Minibinder variants against a bacterial HAD family hydrolase

The target is a bacterial HAD family hydrolase, possibly one domain of a longer protein. Its sequence: MLRAIFFDAAGTLFDAREPVGHTYARIARKHGLDATDEAVTEGFRRAFASSGGLAFGPGREAAELRRLERGWWREVVKQSFIGLGEFDDFDAFFDELFAYFAEPAHWEPIPEAPHVLSRLRHSGLKLGVISNFDYRLYRILEGLGLDSYFDTITISSEAGFAKPAGEVFALAMERLGVEGSEAAHVGDSEHMDFAGARKAGMAAVLIQPATGPLQVDGREGRIPSLASIIDVVQVLRSA

The starting binder has 81 residues: MKKRIMNSKEFIQELYDNFSYKNWSLIKGLKEIYKNIESLEEREEATEQFLKDMKKKFEKEDISIIDDYEESLKELKKRRQ

The two are predicted to dock like this:
């Protein structure tokens, strides 16, 4: 019987208010590098896709973890601009950019998220977050008014393993005292969320906005929007 | 050096300034106590028990911020009497 649902964060519960590459480009211009939104967006996409997971193994002390989290993003950001010009002071640019994305004001919740999360809690489900993210996620969720819905928040940097690695899913389930047979994970990434959750023994639900109707087969679901999770839960609980 | 006495708002702000799973968990529990319990005496009792539970849960981490807050609560309670 389903007892818990875990959610990815960015792309599932909230989004950046503008495309990340557009923000990168705009702030870069303030620091002496003038490149098009499109070039920077493509640079970011490639740099992010080619980077390792945002995780550094377990057992890191807090100060070291903060350095590693910042260093990981510094490298991704640096790689995003290869071939696009020179900064007046790259570290000044990076400091502004890192602080920018720490502020809840620059993110917005998916409109249906508060209602959906409230409905799921009132149905007796435990809710959690599993995200390939750094410590800034806590403030973002708090500032968007979303953190109170969750019984647990598991981020890859603190866990030491990133999705699709089984260890991050296992830690999240352990924190809620549930088994994979009692849990589902909802996200928008086929590889990181859907395949990762299934390999960890969880039901998996993929959000695919451009696709057809709700599909649920056993412990797998594909839905057009977050709102459709309500219907999926009814099927998963009755199975 | 004498430790600063923290009220609940100051404690929560300190936790926000140093986010982690431990500190997020502390904030969450304190907010629930405040939301669900109106009596000052009952809030203090619930808070004391909650902090004991959290020190056990996170015993392998640095819990000094929790110890500091427990001392602040004792002093604040004493000053009201």
């Amino acid at each position: 019987m389903l007892r818990a649902i875990f959610f990815d964060a960015a792309g599932t519960l909230f989004d950046a208010r503008e495309p990340v590459g557009h923000t990168y480009a705009r702030i870069a211009r303030k620091h002496g590098l003038d490149a098009t939104d499109e070039a920077v967006t493509e640079g970011f996409r490639r740099a992010f896709a080619s980077s390792g997971g945002l995780a550094f193994g377990p057992g890191r002390e807090a100060a070291e973890l903060r350095r590693l989290e910042r260093g990981w993003w510094r490298e991704v950001v640096k790689q995003s601009f290869i071939g696009l010009g020179e900064f007046d002071d790259f570290d000044a640019f990076f400091d502004e950019l890192f602080a920018y994305f720490a502020e809840p004001a620059h993110w917005e919740p998916i409109p249906e998220a508060p209602h959906v999360l409230s409905r799921l809690r009132h149905s007796g489900l435990k809710l959690g977050v599993i995200s390939n993210f750094d410590y800034r996620l806590y403030r973002i969720l708090e500032g968007l008014g979303l953190d109170s819905y969750f019984d647990t928040i598991t981020i890859s940097s603190e866990a030491g393993f990133a999705k699709p690695a089984g260890e991050v899913f296992a830690l999240a389930m352990e924190r809620l005292g549930v088994e994979g047979s009692e849990a589902a994970h909802v996200g928008d990434s086929e590889h990181m969320d859907f395949a990762g959750a299934r390999k960890a023994g969880m039901a998996a639900v993929l959000i695919q906005p451009a696709t057809g109707p709700l599909q649920v087969d056993g412990r797998e679901g594909r839905i057009p929007s977050l709102a459709s999770i309500i219907d999926v839960v009814q099927v998963l609980r009755s199975a | 050096m004498k430790k600063r006495i923290m009220n609940s708002k100051e404690f929560i702000q300190e936790l926000y300034d140093n986010f982690s799973y431990k500190n997020w968990s502390l904030i969450k529990g304190l907010k629930e106590i405040y939301k669900n319990i109106e009596s000052l005496e009952e809030r203090e009792e619930a808070t004391e028990q909650f902090l004991k539970d959290m020190k056990k849960k996170f015993e392998k981490e640095d819990i000094s911020i929790i110890d500091d807050y427990e001392e602040s609560l004792k002093e604040l309670k004493k000053r009201r009497q």

The site on the target combines helical residues (R66, Y135, Y138, E142, D147, S148, E158, R175) with a loop (F150, D151) that runs into a strand (T152, I153). All structures and binding outcomes here are computed predictions, and none is measured in an assay.

At the start, Y16 in the binder's first helix rests against target E142 and hydrogen-bonds to it. Binder F19, in the following loop, lies on target Y138 and R139. The second helix brings Y21 to target Y138, T152, E158 and R175, lays W24 across Y138 and D151 to I153, and extends K28 to the backbone of F150. Mutations always refer to the binder.

Step 1. The modeled complex suggests that Y21Q greatly loosens binding relative to the start. The tyrosine makes backbone hydrogen bonds to target Y138 and E158, bonds to T152 and leans on R175. With glutamine the binder has no reliable placement, so a polar side chain alone seems insufficient.

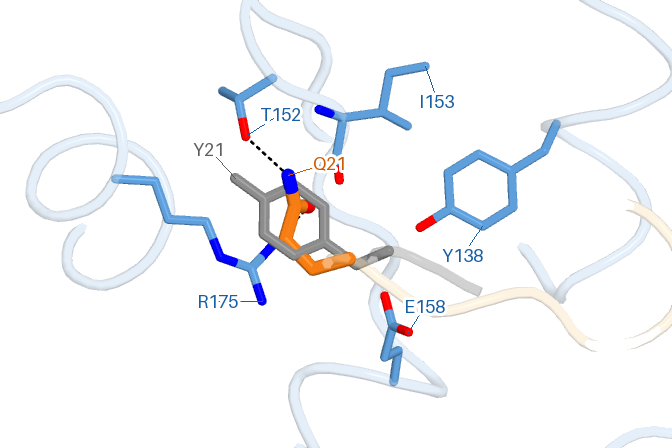
Y21Q near target Y138, T152, E158 and R175, with the old side chain gray, the new one orange and target residues blue. Only one of the repeated predictions is pictured each time, with dashes for its possible hydrogen bonds; some don't hold up in repeat predictions, and the text doesn't count them.

Step 2. Computed for S20L: much weaker binding. The loop serine only grazes target R66, Y138 and E158, yet leucine leaves the complex uncertain. The loop may have little room for a bigger side chain.

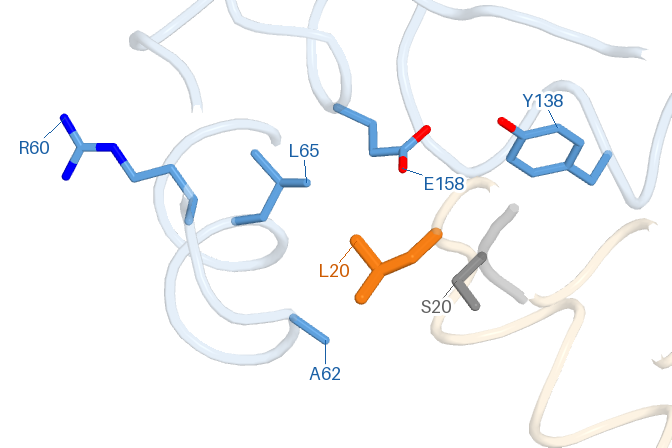
S20L with target A62, L65, Y138 and E158.

Step 3. The call for F19N/S20A is that predicted binding is far down. F19 had a backbone hydrogen bond to target R66 and ring contacts with Y138 and R139, while S20 made only light contact. The variant finds no convincing fit, and the effects of the two mutations cannot be separated.

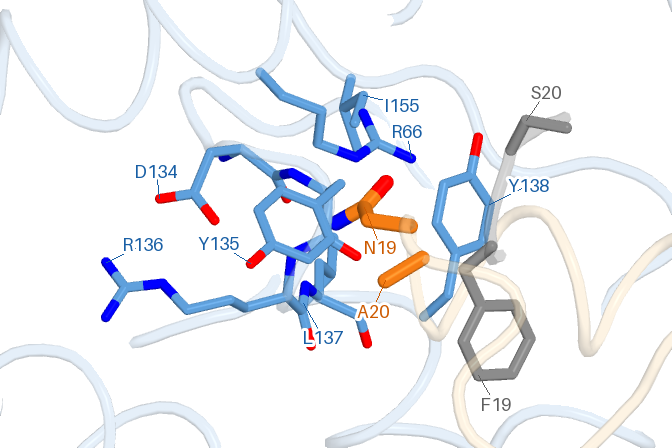
F19N/S20A laid onto the earlier design's pose, near target R66, Y135 and Y138.

Step 4. After F19P, predicted binding improves. Proline keeps the backbone bond to target R66 and the contact with Y138, and trades R139 for Y135. Its compact ring may suit the target tyrosines while stiffening the loop. F19P is carried forward.

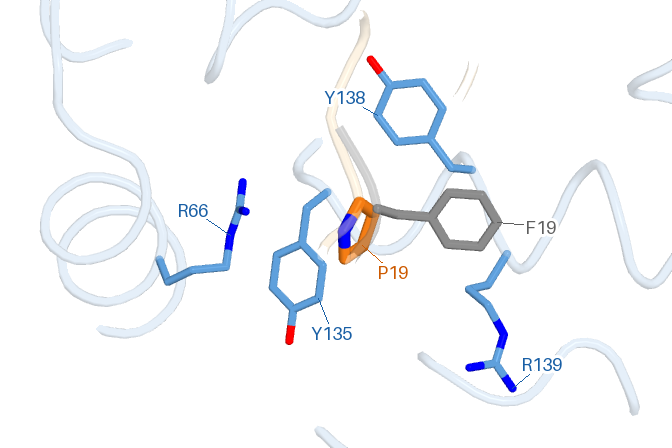
F19P with target R66, Y135, Y138 and R139.

Step 5. With S25Q, the modeled binder appears to bind more tightly. Serine, in the second helix, has no lasting contact, whereas glutamine hydrogen-bonds to the backbone of target D151. The added reach plausibly explains the gain, although binder Y21 loses its bond to target T152. S25Q joins the running best.

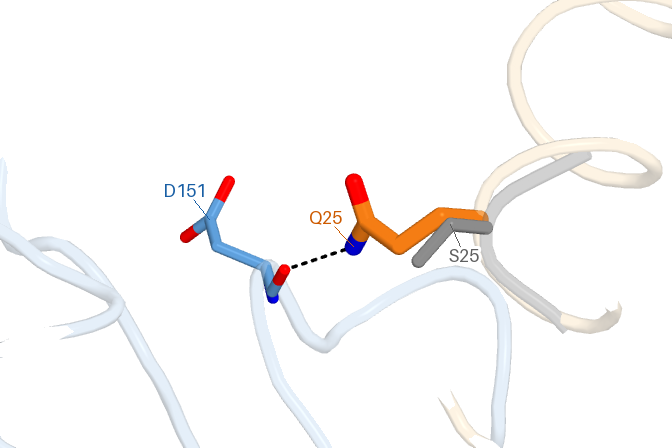
S25Q beside target D151.

Step 6. If W24S is tested, it is expected to come out far behind the running best. Tryptophan covers target Y138, D151, T152 and I153, and here also bonds to D147. Serine retains only Y138. The binder shifts, losing the packing of its Y21 against target T152 and the bond from its K28 to target F150. The broad indole probably anchors this helix.

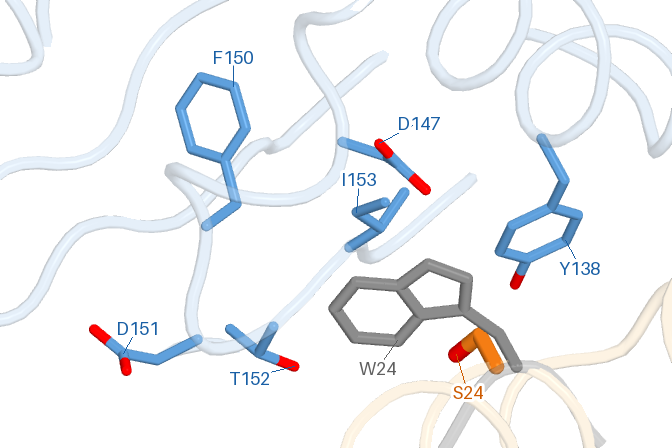
W24S with target Y138, D147 and F150 to I153.

Step 7. The model suggests that P19F/S20Q greatly loosens binding. Phenylalanine returns to target R139 in place of Y135, glutamine meets target A62, and binder Y21 gains a bond to T152 and contact with I153. These contacts do not explain the drop. Undoing the proline likely contributes, and the glutamine's share is unresolved.

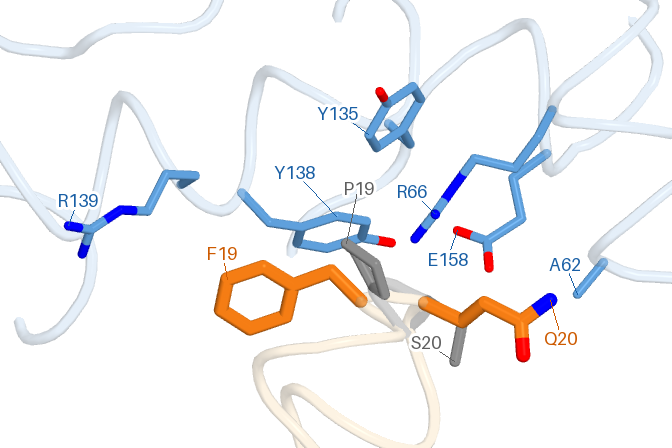
P19F/S20Q with target A62, R66, Y135, Y138 and R139.

Step 8. Computed for Y16K/Q25L: tighter binding. Y16, by now merely resting against target E142, gives way to a lysine that forms a salt bridge with it. L25 gives up the backbone bond to target D151 and only brushes that residue, while binder Y21 recovers its bond to T152 and settles against I153. Charge pairing is a plausible cause, but neither mutation is tried alone. Both are carried forward.

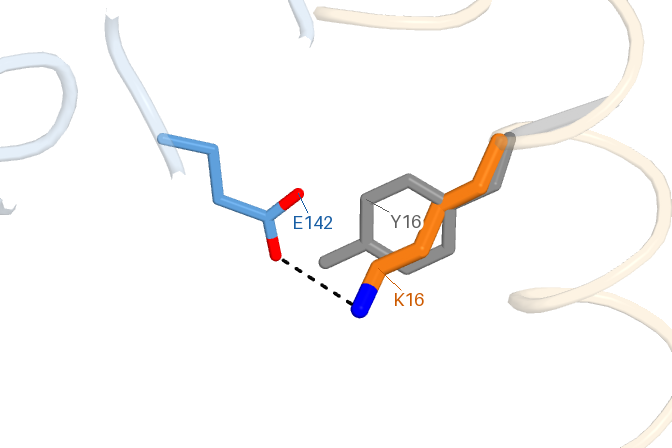
Y16K beside target E142.

Step 9. For N18D, the call is that predicted binding is sharply down. The loop asparagine only skims target R66, and with aspartate the model cannot place the binder reliably. An acid near an arginine might look attractive, and the contacts leave this result unexplained.

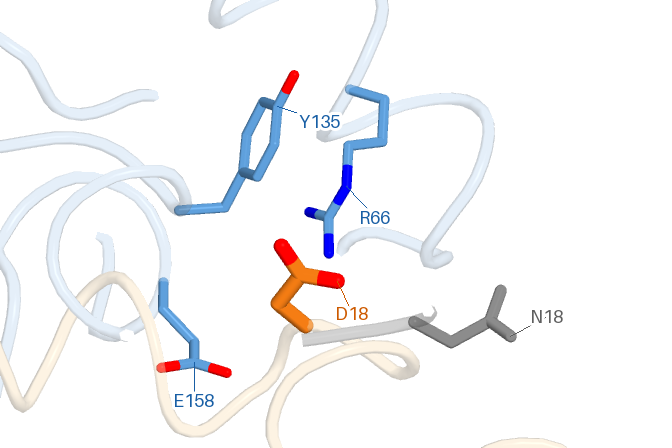
N18D laid onto the earlier design's pose, near target R66, Y135 and E158.

Step 10. After S20F, predicted binding deteriorates severely. Serine's faint contact with target Y138 and E158 is replaced by a poorly defined complex. As with leucine, bulk may crowd the site or distort the loop.

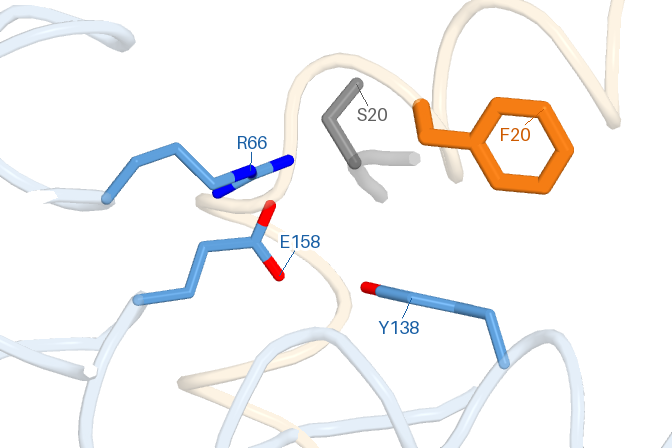
S20F superposed on the earlier design's pose, with target R66, Y138 and E158.

Step 11. With Y21E, the modeled binder appears to bind less tightly. Glutamate keeps the hydrogen bonds to target Y138, E158 and T152 and still lies against T152 and R175. It bonds to the backbone of I153 instead of packing there, and binder W24 gains contacts with target D147 and F150. These additions apparently cannot replace the ring. Attraction to R175 might be why glutamate costs less than glutamine did in the starting design.

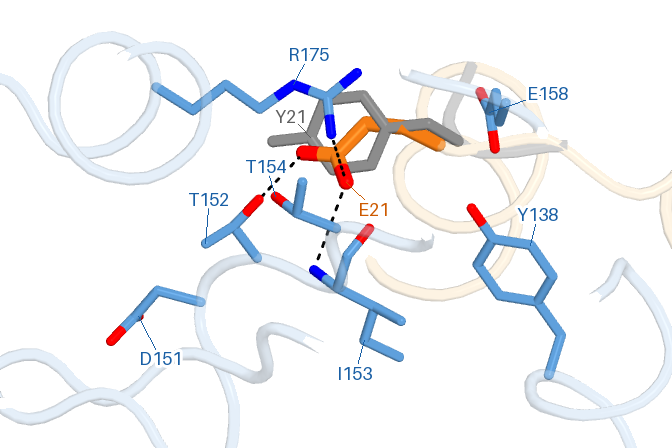
Y21E with target Y138, T152, I153, E158 and R175.

Step 12. If tested, W24R is expected to fall behind the running best. Arginine stays against target Y138 and I153, bonds to the backbones of D147 and F150, and forms a salt bridge with D147. However, it leaves D151 and T152, binder P19 loses target Y135, and binder Y21 loses T152. The polar links seem to make up only partly for the flat indole surface.

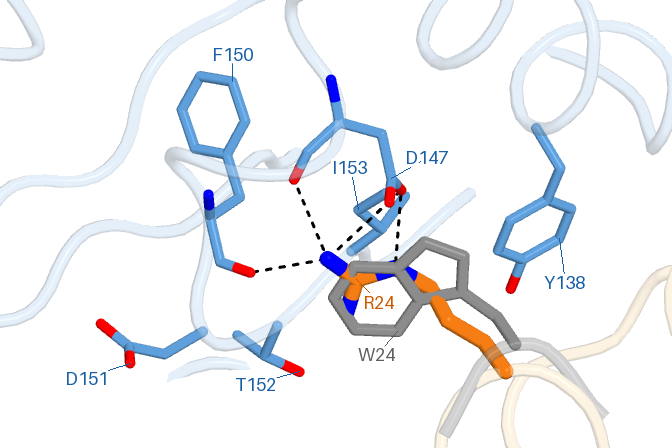
W24R with target Y138, D147, F150 and I153.

Step 13. The modeled complex suggests that Y21F loosens binding by a wide margin. The backbone bonds and the packing against target T152 and R175 persist, but the hydrogen bond to T152 and the contact with I153 disappear. Only a hydroxyl is removed, so that group appears important. The T152 bond may not be the whole reason, since step 5 loses it and still comes out ahead.

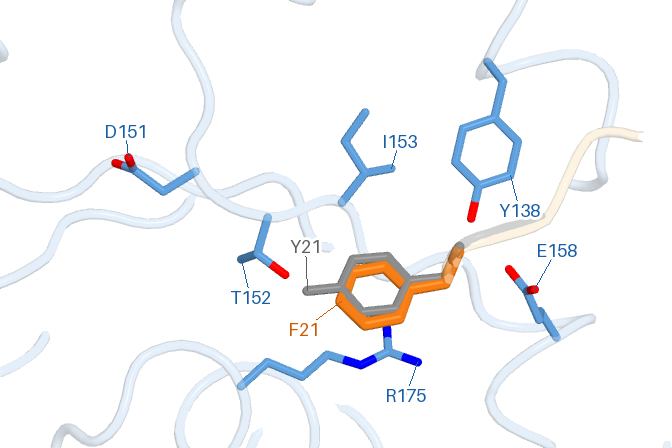
Y21F with target T152, I153 and R175.

Step 14. Computed for S20L/Y21R: much weaker binding. No dependable arrangement replaces the tyrosine's network around target T152 and R175. Arginine could be repelled by R175, but S20L alone is already very costly in step 2.

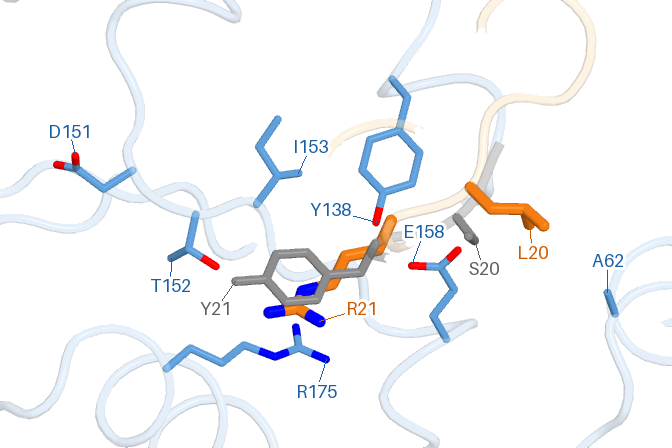
S20L/Y21R with target A62, Y138, T152, E158 and R175.

Step 15. The call for Y21W/L25R is that predicted binding is far down. Like phenylalanine, tryptophan keeps the backbone bonds and lies against target T152 and R175, while missing the T152 hydrogen bond and I153. R25 has no persistent partner, where leucine brushed target D151. The parallel with Y21F points toward position 21, without isolating it.

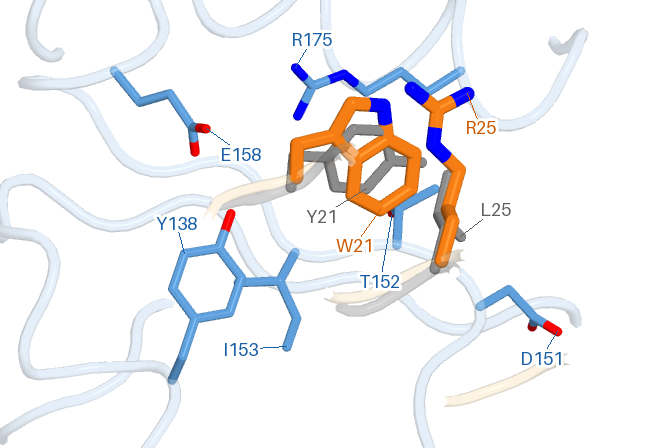
Y21W/L25R with target D151, T152, I153 and R175.

Step 16. After S20E/W24K, predicted binding deteriorates greatly, and the binder's position is uncertain. The pair removes the indole spanning target Y138 to the strand and introduces a larger, acidic residue near target E158. Either change could be responsible.

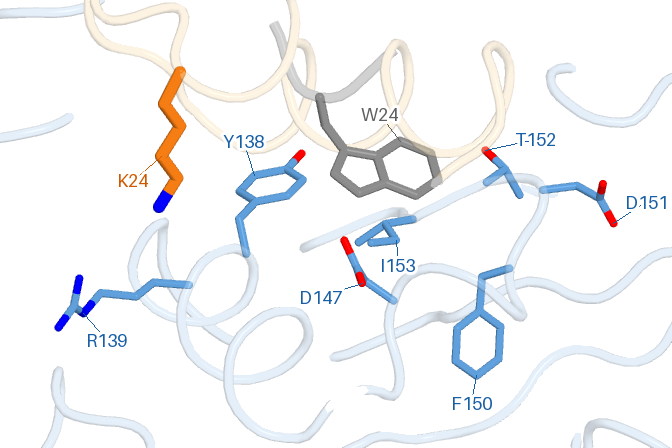
W24K laid onto the earlier design's pose, near target Y138, D147 and F150 to I153.

Step 17. With S20R, the modeled binder appears to bind far less tightly. Arginine might in principle pair with target E158, which serine only skirts, but no credible complex emerges. This again suggests a limit on size in the loop.

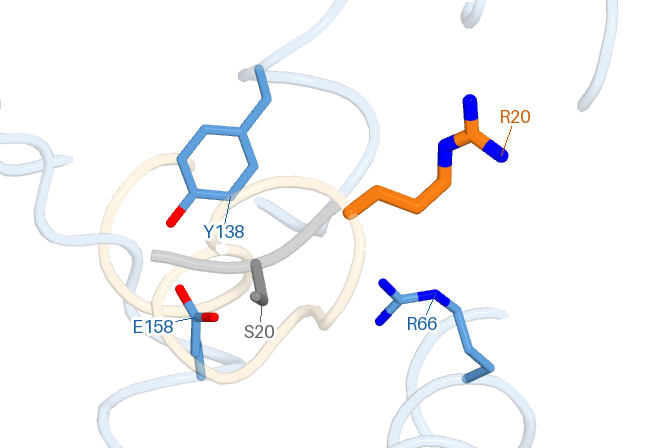
S20R superposed on the earlier design's pose, with target R66, Y138 and E158.

The best design overall comes from step 8 and differs from the start by Y16K/F19P/S25L. It is predicted to bind much better than the start, with a confidently modeled interface: MKKRIMNSKEFIQELKDNPSYKNWLLIKGLKEIYKNIESLEEREEATEQFLKDMKKKFEKEDISIIDDYEESLKELKKRRQ

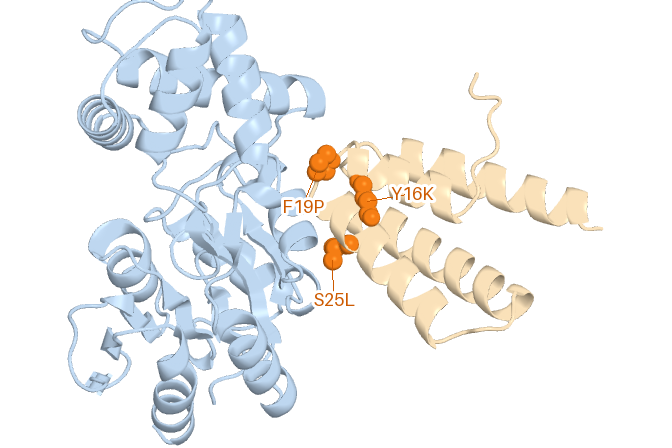
The final complex, with the target pale blue, the binder pale orange and the side chains that differ from the start as orange spheres.

The predictions favor an interface carried by binder Y21 and W24. Position 21 wants tyrosine, with both ring and hydroxyl, against target T152, I153 and R175. Position 24 wants a broad aromatic surface across target Y138 and D151 to I153. Around this core, the favored binder has proline at 19 against target Y135 and Y138, and lysine at 28 reaching the backbone of F150. Lysine at 16, facing target E142, is favored together with leucine at 25, where glutamine also does better than serine.

The predictions also favor keeping binder N18 and S20, however slight their contacts look. They argue against aspartate at 18, against bulky residues at 20 whether charged or nonpolar, and against exchanging either aromatic anchor for a charged side chain, even one that adds hydrogen bonds or a salt bridge.